Biochemist: The target is a DUF433 domain-containing protein from Halobacteria: MSIIRDDDVLGGEPRIDGTRVGVRHVAARVIGGGQSPAQVADQFDVSLAEVYESLSHYYAHIEEMRELEQENEAAFERLRESSLKPKETVQ

The starting antibody Fv, numbered sequentially along each chain, is: VH: EVQLVQSGAEVKKPGESLKISCKGSGYSLRGSSIGWVRQMPGKGLEWMGIIKLRSSDTRYSPSFQGQVTISADKSITTAYLQWSSLKASDTAMYYCARASGSYLPEYWGQGTLVTVSS VL: DIVMTQTPLSSPVTLGQPASISCRSSQSLLSNFLFNELSWLQQRPGQPPRLLIYDVSYRDSGVPDRFSGSGAGTDFTLKISRVEAEDVGVYYCMQSSDNPATFGGGTKVEIK

Predicted structure:
Amino acid sequence: MSIIRDDDVLGGEPRIDGTRVGVRHVAARVIGGGQSPAQVADQFDVSLAEVYESLSHYYAHIEEMRELEQENEAAFERLRESSLKPKETVQ
Amino acid sequence: EVQLVQSGAEVKKPGESLKISCKGSGYSLRGSSIGWVRQMPGKGLEWMGIIKLRSSDTRYSPSFQGQVTISADKSITTAYLQWSSLKASDTAMYYCARASGSYLPEYWGQGTLVTVSS
Amino acid sequence: DIVMTQTPLSSPVTLGQPASISCRSSQSLLSNFLFNELSWLQQRPGQPPRLLIYDVSYRDSGVPDRFSGSGAGTDFTLKISRVEAEDVGVYYCMQSSDNPATFGGGTKVEIK
């Protein structure tokens, strides 16, 4: 209900209705970056319920989400092969 | 659909105060921020600061902290940029831009030209 | 603040030929599982800026496919495969990975 797709917004990626905040963006911060759902809700100025709905959508569509992650990993590994290591500045 | 309409051009003298506006329509307050960007004549873009429309949380770029005030009236979806005492060096084009999520400025106002001359 | 450095300052190009614009950040825009939050804006003469590319390489709606973005970490590139008359203007890279968001100095594209 809160998560929609529109071909004209974020290339059709699932997003929080009324925003350009994608499920991918929420998942990257909570799952990838270890931020709390409450921190992410504040950062994106959306409700905590919408953050949890995004995470629920992520896990319900895990194959699509993992495909997006694999595309990022492939692009990332190509850059590593050019001898530049990513900077690991978390926190 | 999404529109940002800025107040009209201003001609001012040094020392005068000024408040310019950026009225938005066609989008939700959720996940929306309004940023203000300065473009001095013949120069590039400078991010001045950003305000989250729902919470009114405001952040300034360091060189603009204390130089201007950014505020919003969410009942009319309007953001403001204010000077308490204008300087000739404030002569510039000022844009507002709507950003979401990652502070991506996806929609831009038409600009407000501010001329400050003695 | 993250400093964004663009080169060249000016890029006069023959109509129909490619153009390439470089943007370098003072620190890496990468993080685990996040896209680099690097955008490209176009400002045509007398107009406000317009979003072209977000998340390094994704074209915004309505942007022609002759525009492409690439890069990661600290080095990013915008390419125009065949420059057209309507492509004249100033192009800016912008990072939004860290607060405050910051712009490159701009690259002017002209038809020679």

Structural biologist: Every structure and binding outcome here is a prediction, and nothing is measured.

Biochemist: What does valine in place of light Phe35, in CDR-L1, do?

Structural biologist: It scores about level with the start, which remains the working design. The smaller side chain trades contact with target Asn72 for contact with Ala28.

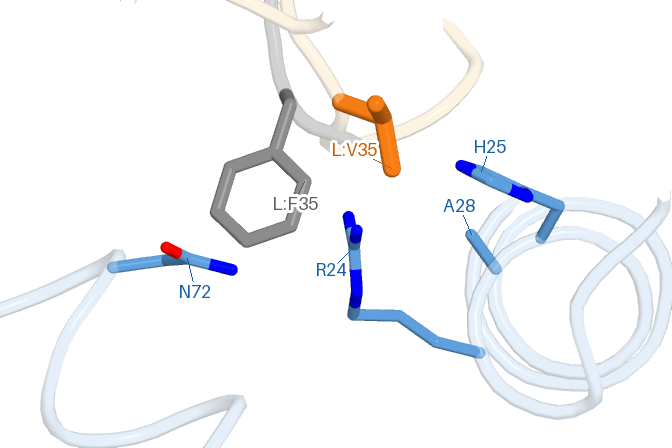
Valine (new, orange) in place of light Phe35 (old, gray), with target Ala28 and Asn72 (blue). Each close-up shows one of several predicted models, with close polar atoms joined by dashes; the text counts only contacts that most of the models share.

Biochemist: And tyrosine in place of heavy Gly101, with arginine and glutamine in place of light Leu30 and Ser61?

Structural biologist: Again about level, so none is kept. The CDR-H3 tyrosine hydrogen-bonds to target His25 and meets Phe44, and the glutamine reaches target Asp8. However, the arginine approaches target Arg78, where repulsion may offset those gains.

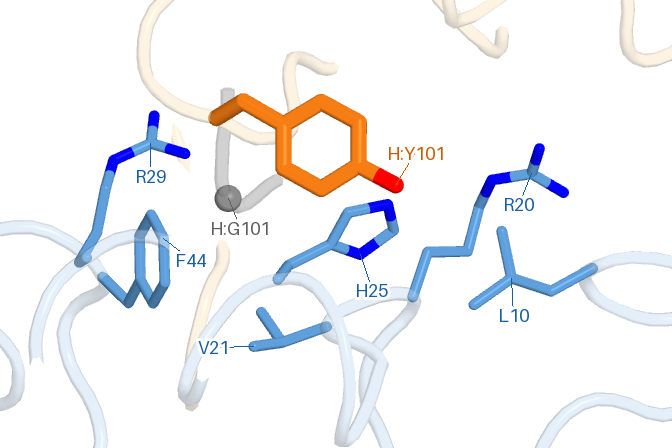
Tyrosine in place of heavy Gly101, with target His25 and Phe44.

Biochemist: What about tyrosine in place of heavy Glu106, with leucine and valine in place of light Ser31 and Phe35?

Structural biologist: This variant scores above the start and becomes the working design. The pose shifts, with the leucine against target Ala28 and Arg29 and the valine against target His25 and Ala28. The tyrosine still touches target Arg20, without the salt bridge. Nonpolar cover for the target helix may help, but no single swap can be credited.

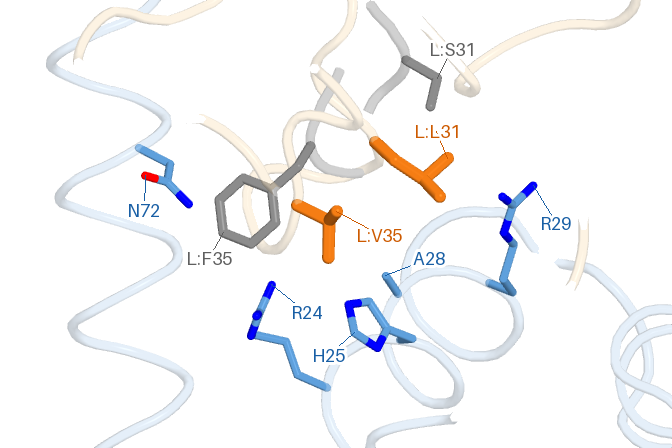
Leucine and valine in place of light Ser31 and Phe35, with target His25, Ala28 and Arg29.

Biochemist: How does phenylalanine in place of light Asn32 fare?

Structural biologist: It is expected to be a weaker binder and is dropped. The ring extends contact from target Gly32 to Gly33, but neighbouring light Phe33 loses its packing and backbone hydrogen bond with target Asn72, possibly the greater cost.

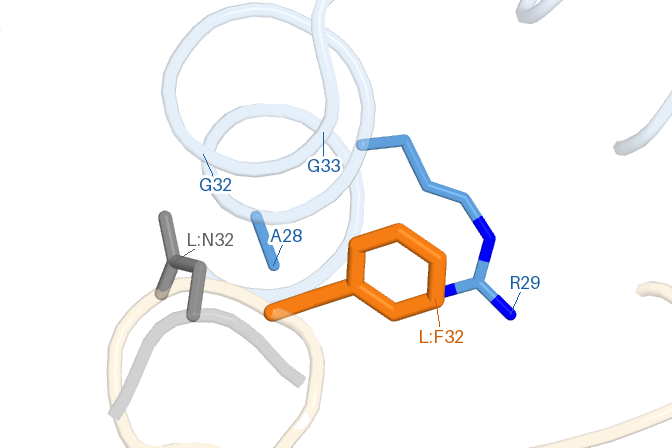
Phenylalanine in place of light Asn32, with target Gly32 and Gly33, the old binder overlaid on the new pose.

Biochemist: Histidine in place of heavy Arg30, and lysine in place of light Ser61?

Structural biologist: Predicted binding hardly moves, and the working design stands. The lysine gains a salt bridge to target Asp8, while the histidine reduces one with target Glu50 to a hydrogen bond. Heavy Arg54 also loses its bridge to target Asp45.

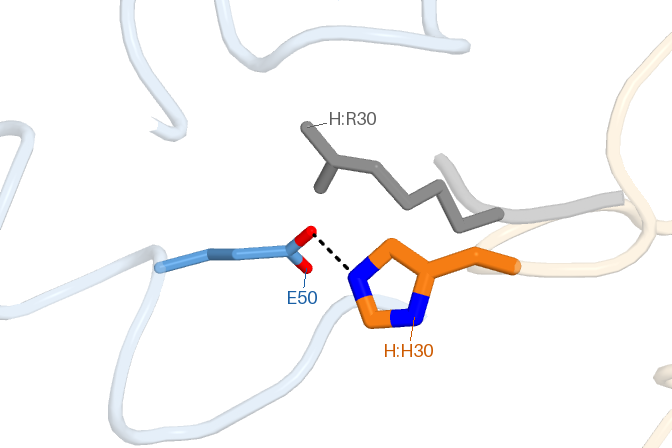
Histidine in place of heavy Arg30, with target Glu50, the old binder overlaid on the new pose.

Biochemist: Suppose glutamine, tyrosine and glycine go in place of light Leu31, Phe33 and Asp60.

Structural biologist: That scores below the working design and is discarded. The leucine and phenylalanine it removes lie against the target, and the aspartate pairs with target Arg20. The variant cannot be placed reliably, so its own contacts are unknown.

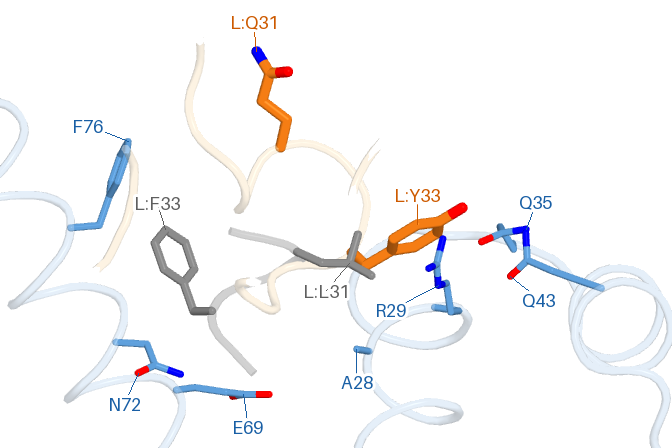
Glutamine and tyrosine in place of light Leu31 and Phe33, overlaid on the earlier pose, with target Ala28, Glu69 and Asn72.

Biochemist: What of threonine, asparagine and aspartate in place of heavy Ser33, Ser102 and Tyr106, plus glycine in place of light Leu34?

Structural biologist: A stronger binder is expected, and all four carry forward. The threonine adds a hydrogen bond to target Asp45, the asparagine settles against target Phe44, and the aspartate restores a salt bridge to target Arg20. The glycine gives up leucine's packing but hydrogen-bonds through its backbone to target Arg24, perhaps helped by its flexibility. Their contributions cannot be separated.

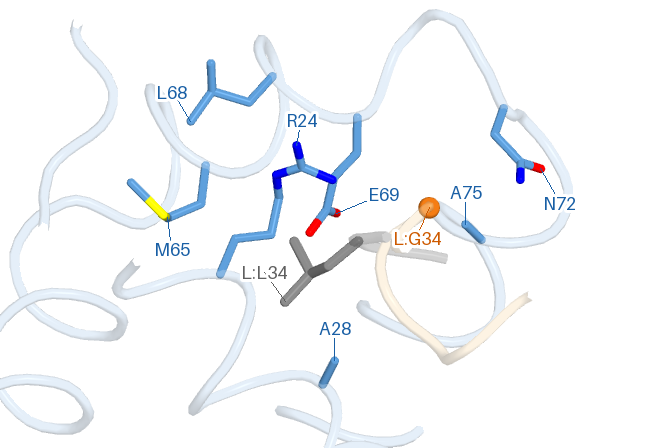
Glycine in place of light Leu34, with target Arg24, Ala28 and Glu69.

Biochemist: And asparagine and glycine in place of heavy Ser32 and Arg54, with proline and leucine in place of light Leu30 and Asp60?

Structural biologist: It scores far below the working design, which stays. Of these positions, only light Asp60 has a firm contact, and leucine cannot reproduce its salt bridge to target Arg20. The pose also shifts, and heavy Thr33 loses its bond to target Asp45. Glycine and proline may disturb the loops too.

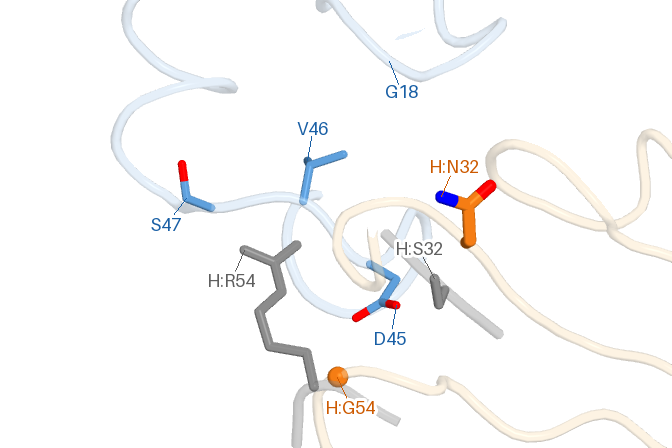
Asparagine and glycine in place of heavy Ser32 and Arg54, with target Gly18 and Asp45.

Biochemist: What does phenylalanine in place of light Asn32 do on this working design?

Structural biologist: Here it scores above, and is kept. The ring again covers target Gly32 and Gly33, whose lack of side chains leaves backbone accessible. Light Phe33 now sits around target Ala27 and Ile31, so its earlier loss at target Asn72 may no longer apply. A swap's value depends on its surroundings.

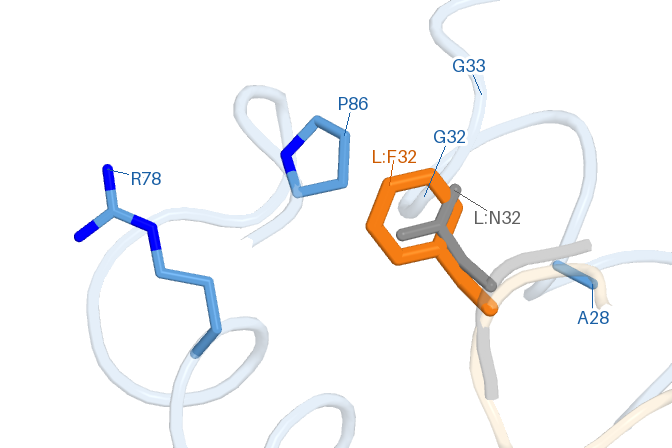
Phenylalanine in place of light Asn32, with target Ala28, Gly32 and Gly33.

Biochemist: Lysine, aspartate and proline in place of light Phe32, Ser96 and Ser97?

Structural biologist: That is expected to be a much weaker binder, so it is dropped. The lysine hydrogen-bonds to target Gly32 but leaves Gly33, and the aspartate gains a salt bridge to target Arg29. Losing the ring, or constraining CDR-L3 with proline, may outweigh those polar gains.

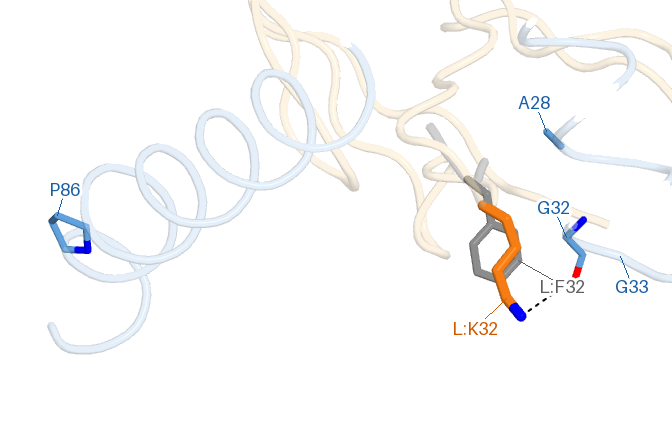
Lysine in place of light Phe32, with target Gly32 and Gly33.

Biochemist: How about methionine in place of heavy Leu104?

Structural biologist: It scores below, so leucine stays. Both rest against target Arg20, but with methionine, heavy Asn102 loses contact with target Phe44. The branched, less flexible leucine may support CDR-H3 better.

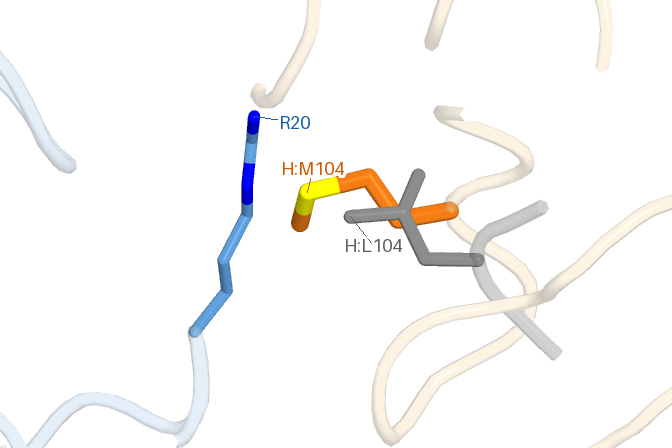
Methionine in place of heavy Leu104, with target Arg20.

Biochemist: And asparagine and tyrosine in place of light Phe33 and Asp60?

Structural biologist: Predicted binding is far weaker, and neither is kept. No dependable pose emerges. The swaps remove a ring lying against target Ala27, Ala28, Ile31, Tyr58 and Glu69, and a charge paired with target Arg20; either loss could matter.

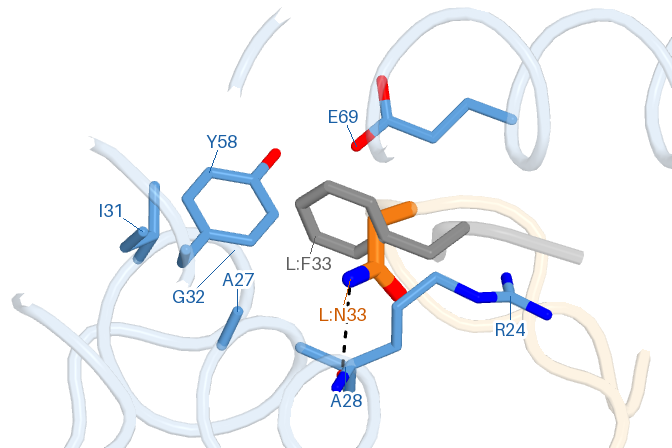
Asparagine in place of light Phe33, with target Ala27, Ile31 and Tyr58.

Biochemist: Take aspartate in place of heavy Gly31, with proline, leucine and aspartate in place of light Leu31, Phe33 and Tyr54.

Structural biologist: The variant scores far below the working design and is set aside. The leucine keeps much of the ring's packing but misses target Tyr58, and CDR-L1 loses backbone bonds to target Arg24. Light Asp54 abandons target Leu10 to pair with Arg20, while heavy Asp106 loses its own bridge there. Both residues numbered 31 only graze the target, before and after.

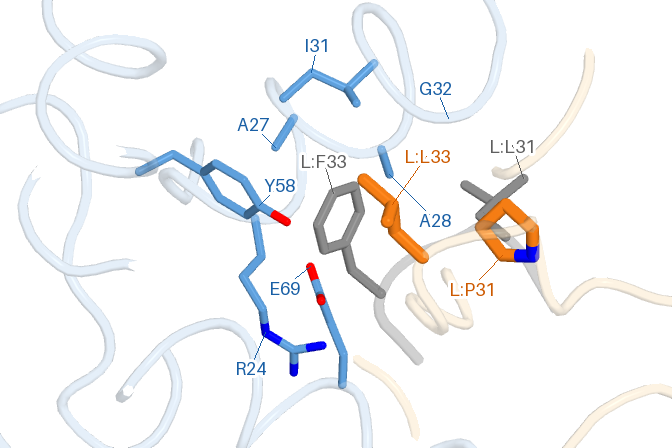
Proline and leucine in place of light Leu31 and Phe33, with target Arg24, Ala28 and Tyr58.

Biochemist: What about glutamine in place of light Glu37?

Structural biologist: It scores about the same, and glutamate stays. A hydrogen bond replaces the salt bridge to target Arg29, suggesting that a neutral polar partner suffices.

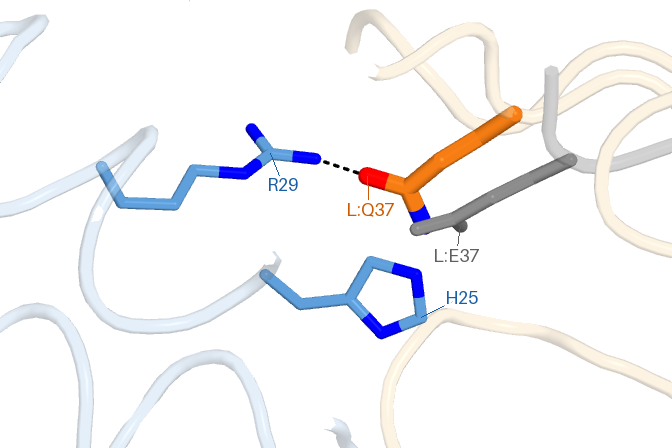
Glutamine in place of light Glu37, with target His25 and Arg29.

Biochemist: Valine and leucine in place of heavy Ala99 and Pro105?

Structural biologist: This is expected to be a stronger binder and becomes the working design. Neither position holds a contact with the target, before or after. Heavy Ser100 gains a hydrogen bond to the backbone of target Arg20, so the pair may act indirectly by reshaping CDR-H3.

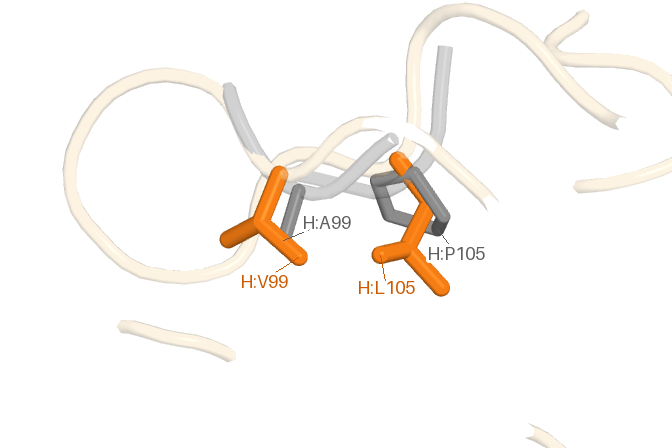
Valine and leucine in place of heavy Ala99 and Pro105, with no target residue near enough to draw.

Biochemist: And leucine in place of heavy Gly31, with glutamate in place of light Leu31?

Structural biologist: The result is roughly a tie, so neither carries forward. The glutamate gains a salt bridge to target Arg29, but the glycine's backbone hydrogen bond to target Asp45 disappears, perhaps cancelling the benefit.

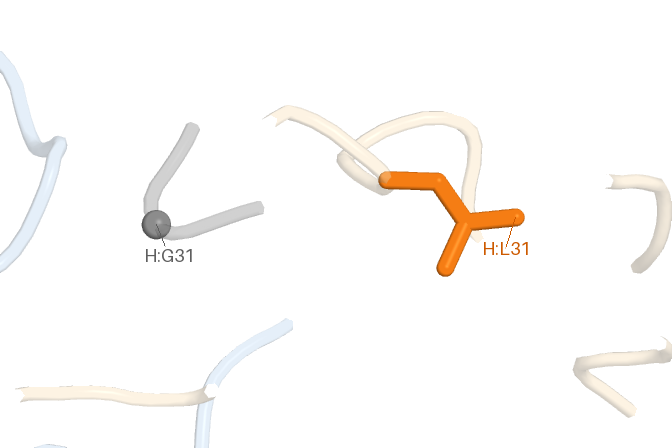
Leucine in place of heavy Gly31, the old binder overlaid on the new pose, with no target residue near enough to draw.

Biochemist: Which design is best overall?

Structural biologist: The one that adds heavy Val99 and Leu105. It scores far above the start, with moderate confidence in its predicted interface: VH: EVQLVQSGAEVKKPGESLKISCKGSGYSLRGSTIGWVRQMPGKGLEWMGIIKLRSSDTRYSPSFQGQVTISADKSITTAYLQWSSLKASDTAMYYCARVSGNYLLDYWGQGTLVTVSS VL: DIVMTQTPLSSPVTLGQPASISCRSSQSLLLFFGVNELSWLQQRPGQPPRLLIYDVSYRDSGVPDRFSGSGAGTDFTLKISRVEAEDVGVYYCMQSSDNPATFGGGTKVEIK

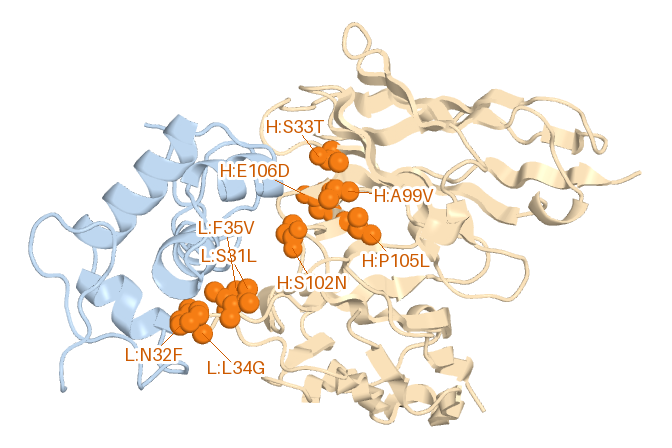
The final complex, with the target pale blue, the binder pale orange and side chains changed from the start as orange spheres.

Biochemist: So what does this target want from a binder?

Structural biologist: The predictions favor a nonpolar CDR-L1 along the target helix from Arg24 to Gly33: aromatic rings at light 32 and 33, followed by glycine and valine, although the ring at 32 helps only in the later background. They also favor acids at light 60 and heavy 106 around target Arg20, with heavy Leu104 alongside, though tyrosine at 106 appears in an improved variant too. Light Tyr54 covers target Leu10, and light 37 offers target Arg29 a polar partner, charged or neutral. Heavy Gly31, Thr33, Lys52 and Asn102 supply polar contacts to the target stretch from Asp42 to Asp45.

They disfavor methionine at heavy 104, replacing light Phe33 or Asp60, and adding prolines to the light loops, though the last two lessons come only from combined swaps. Extra salt bridges bring no predicted gain in variants that also give up ring packing or backbone hydrogen bonds, unless other contacts make up the loss.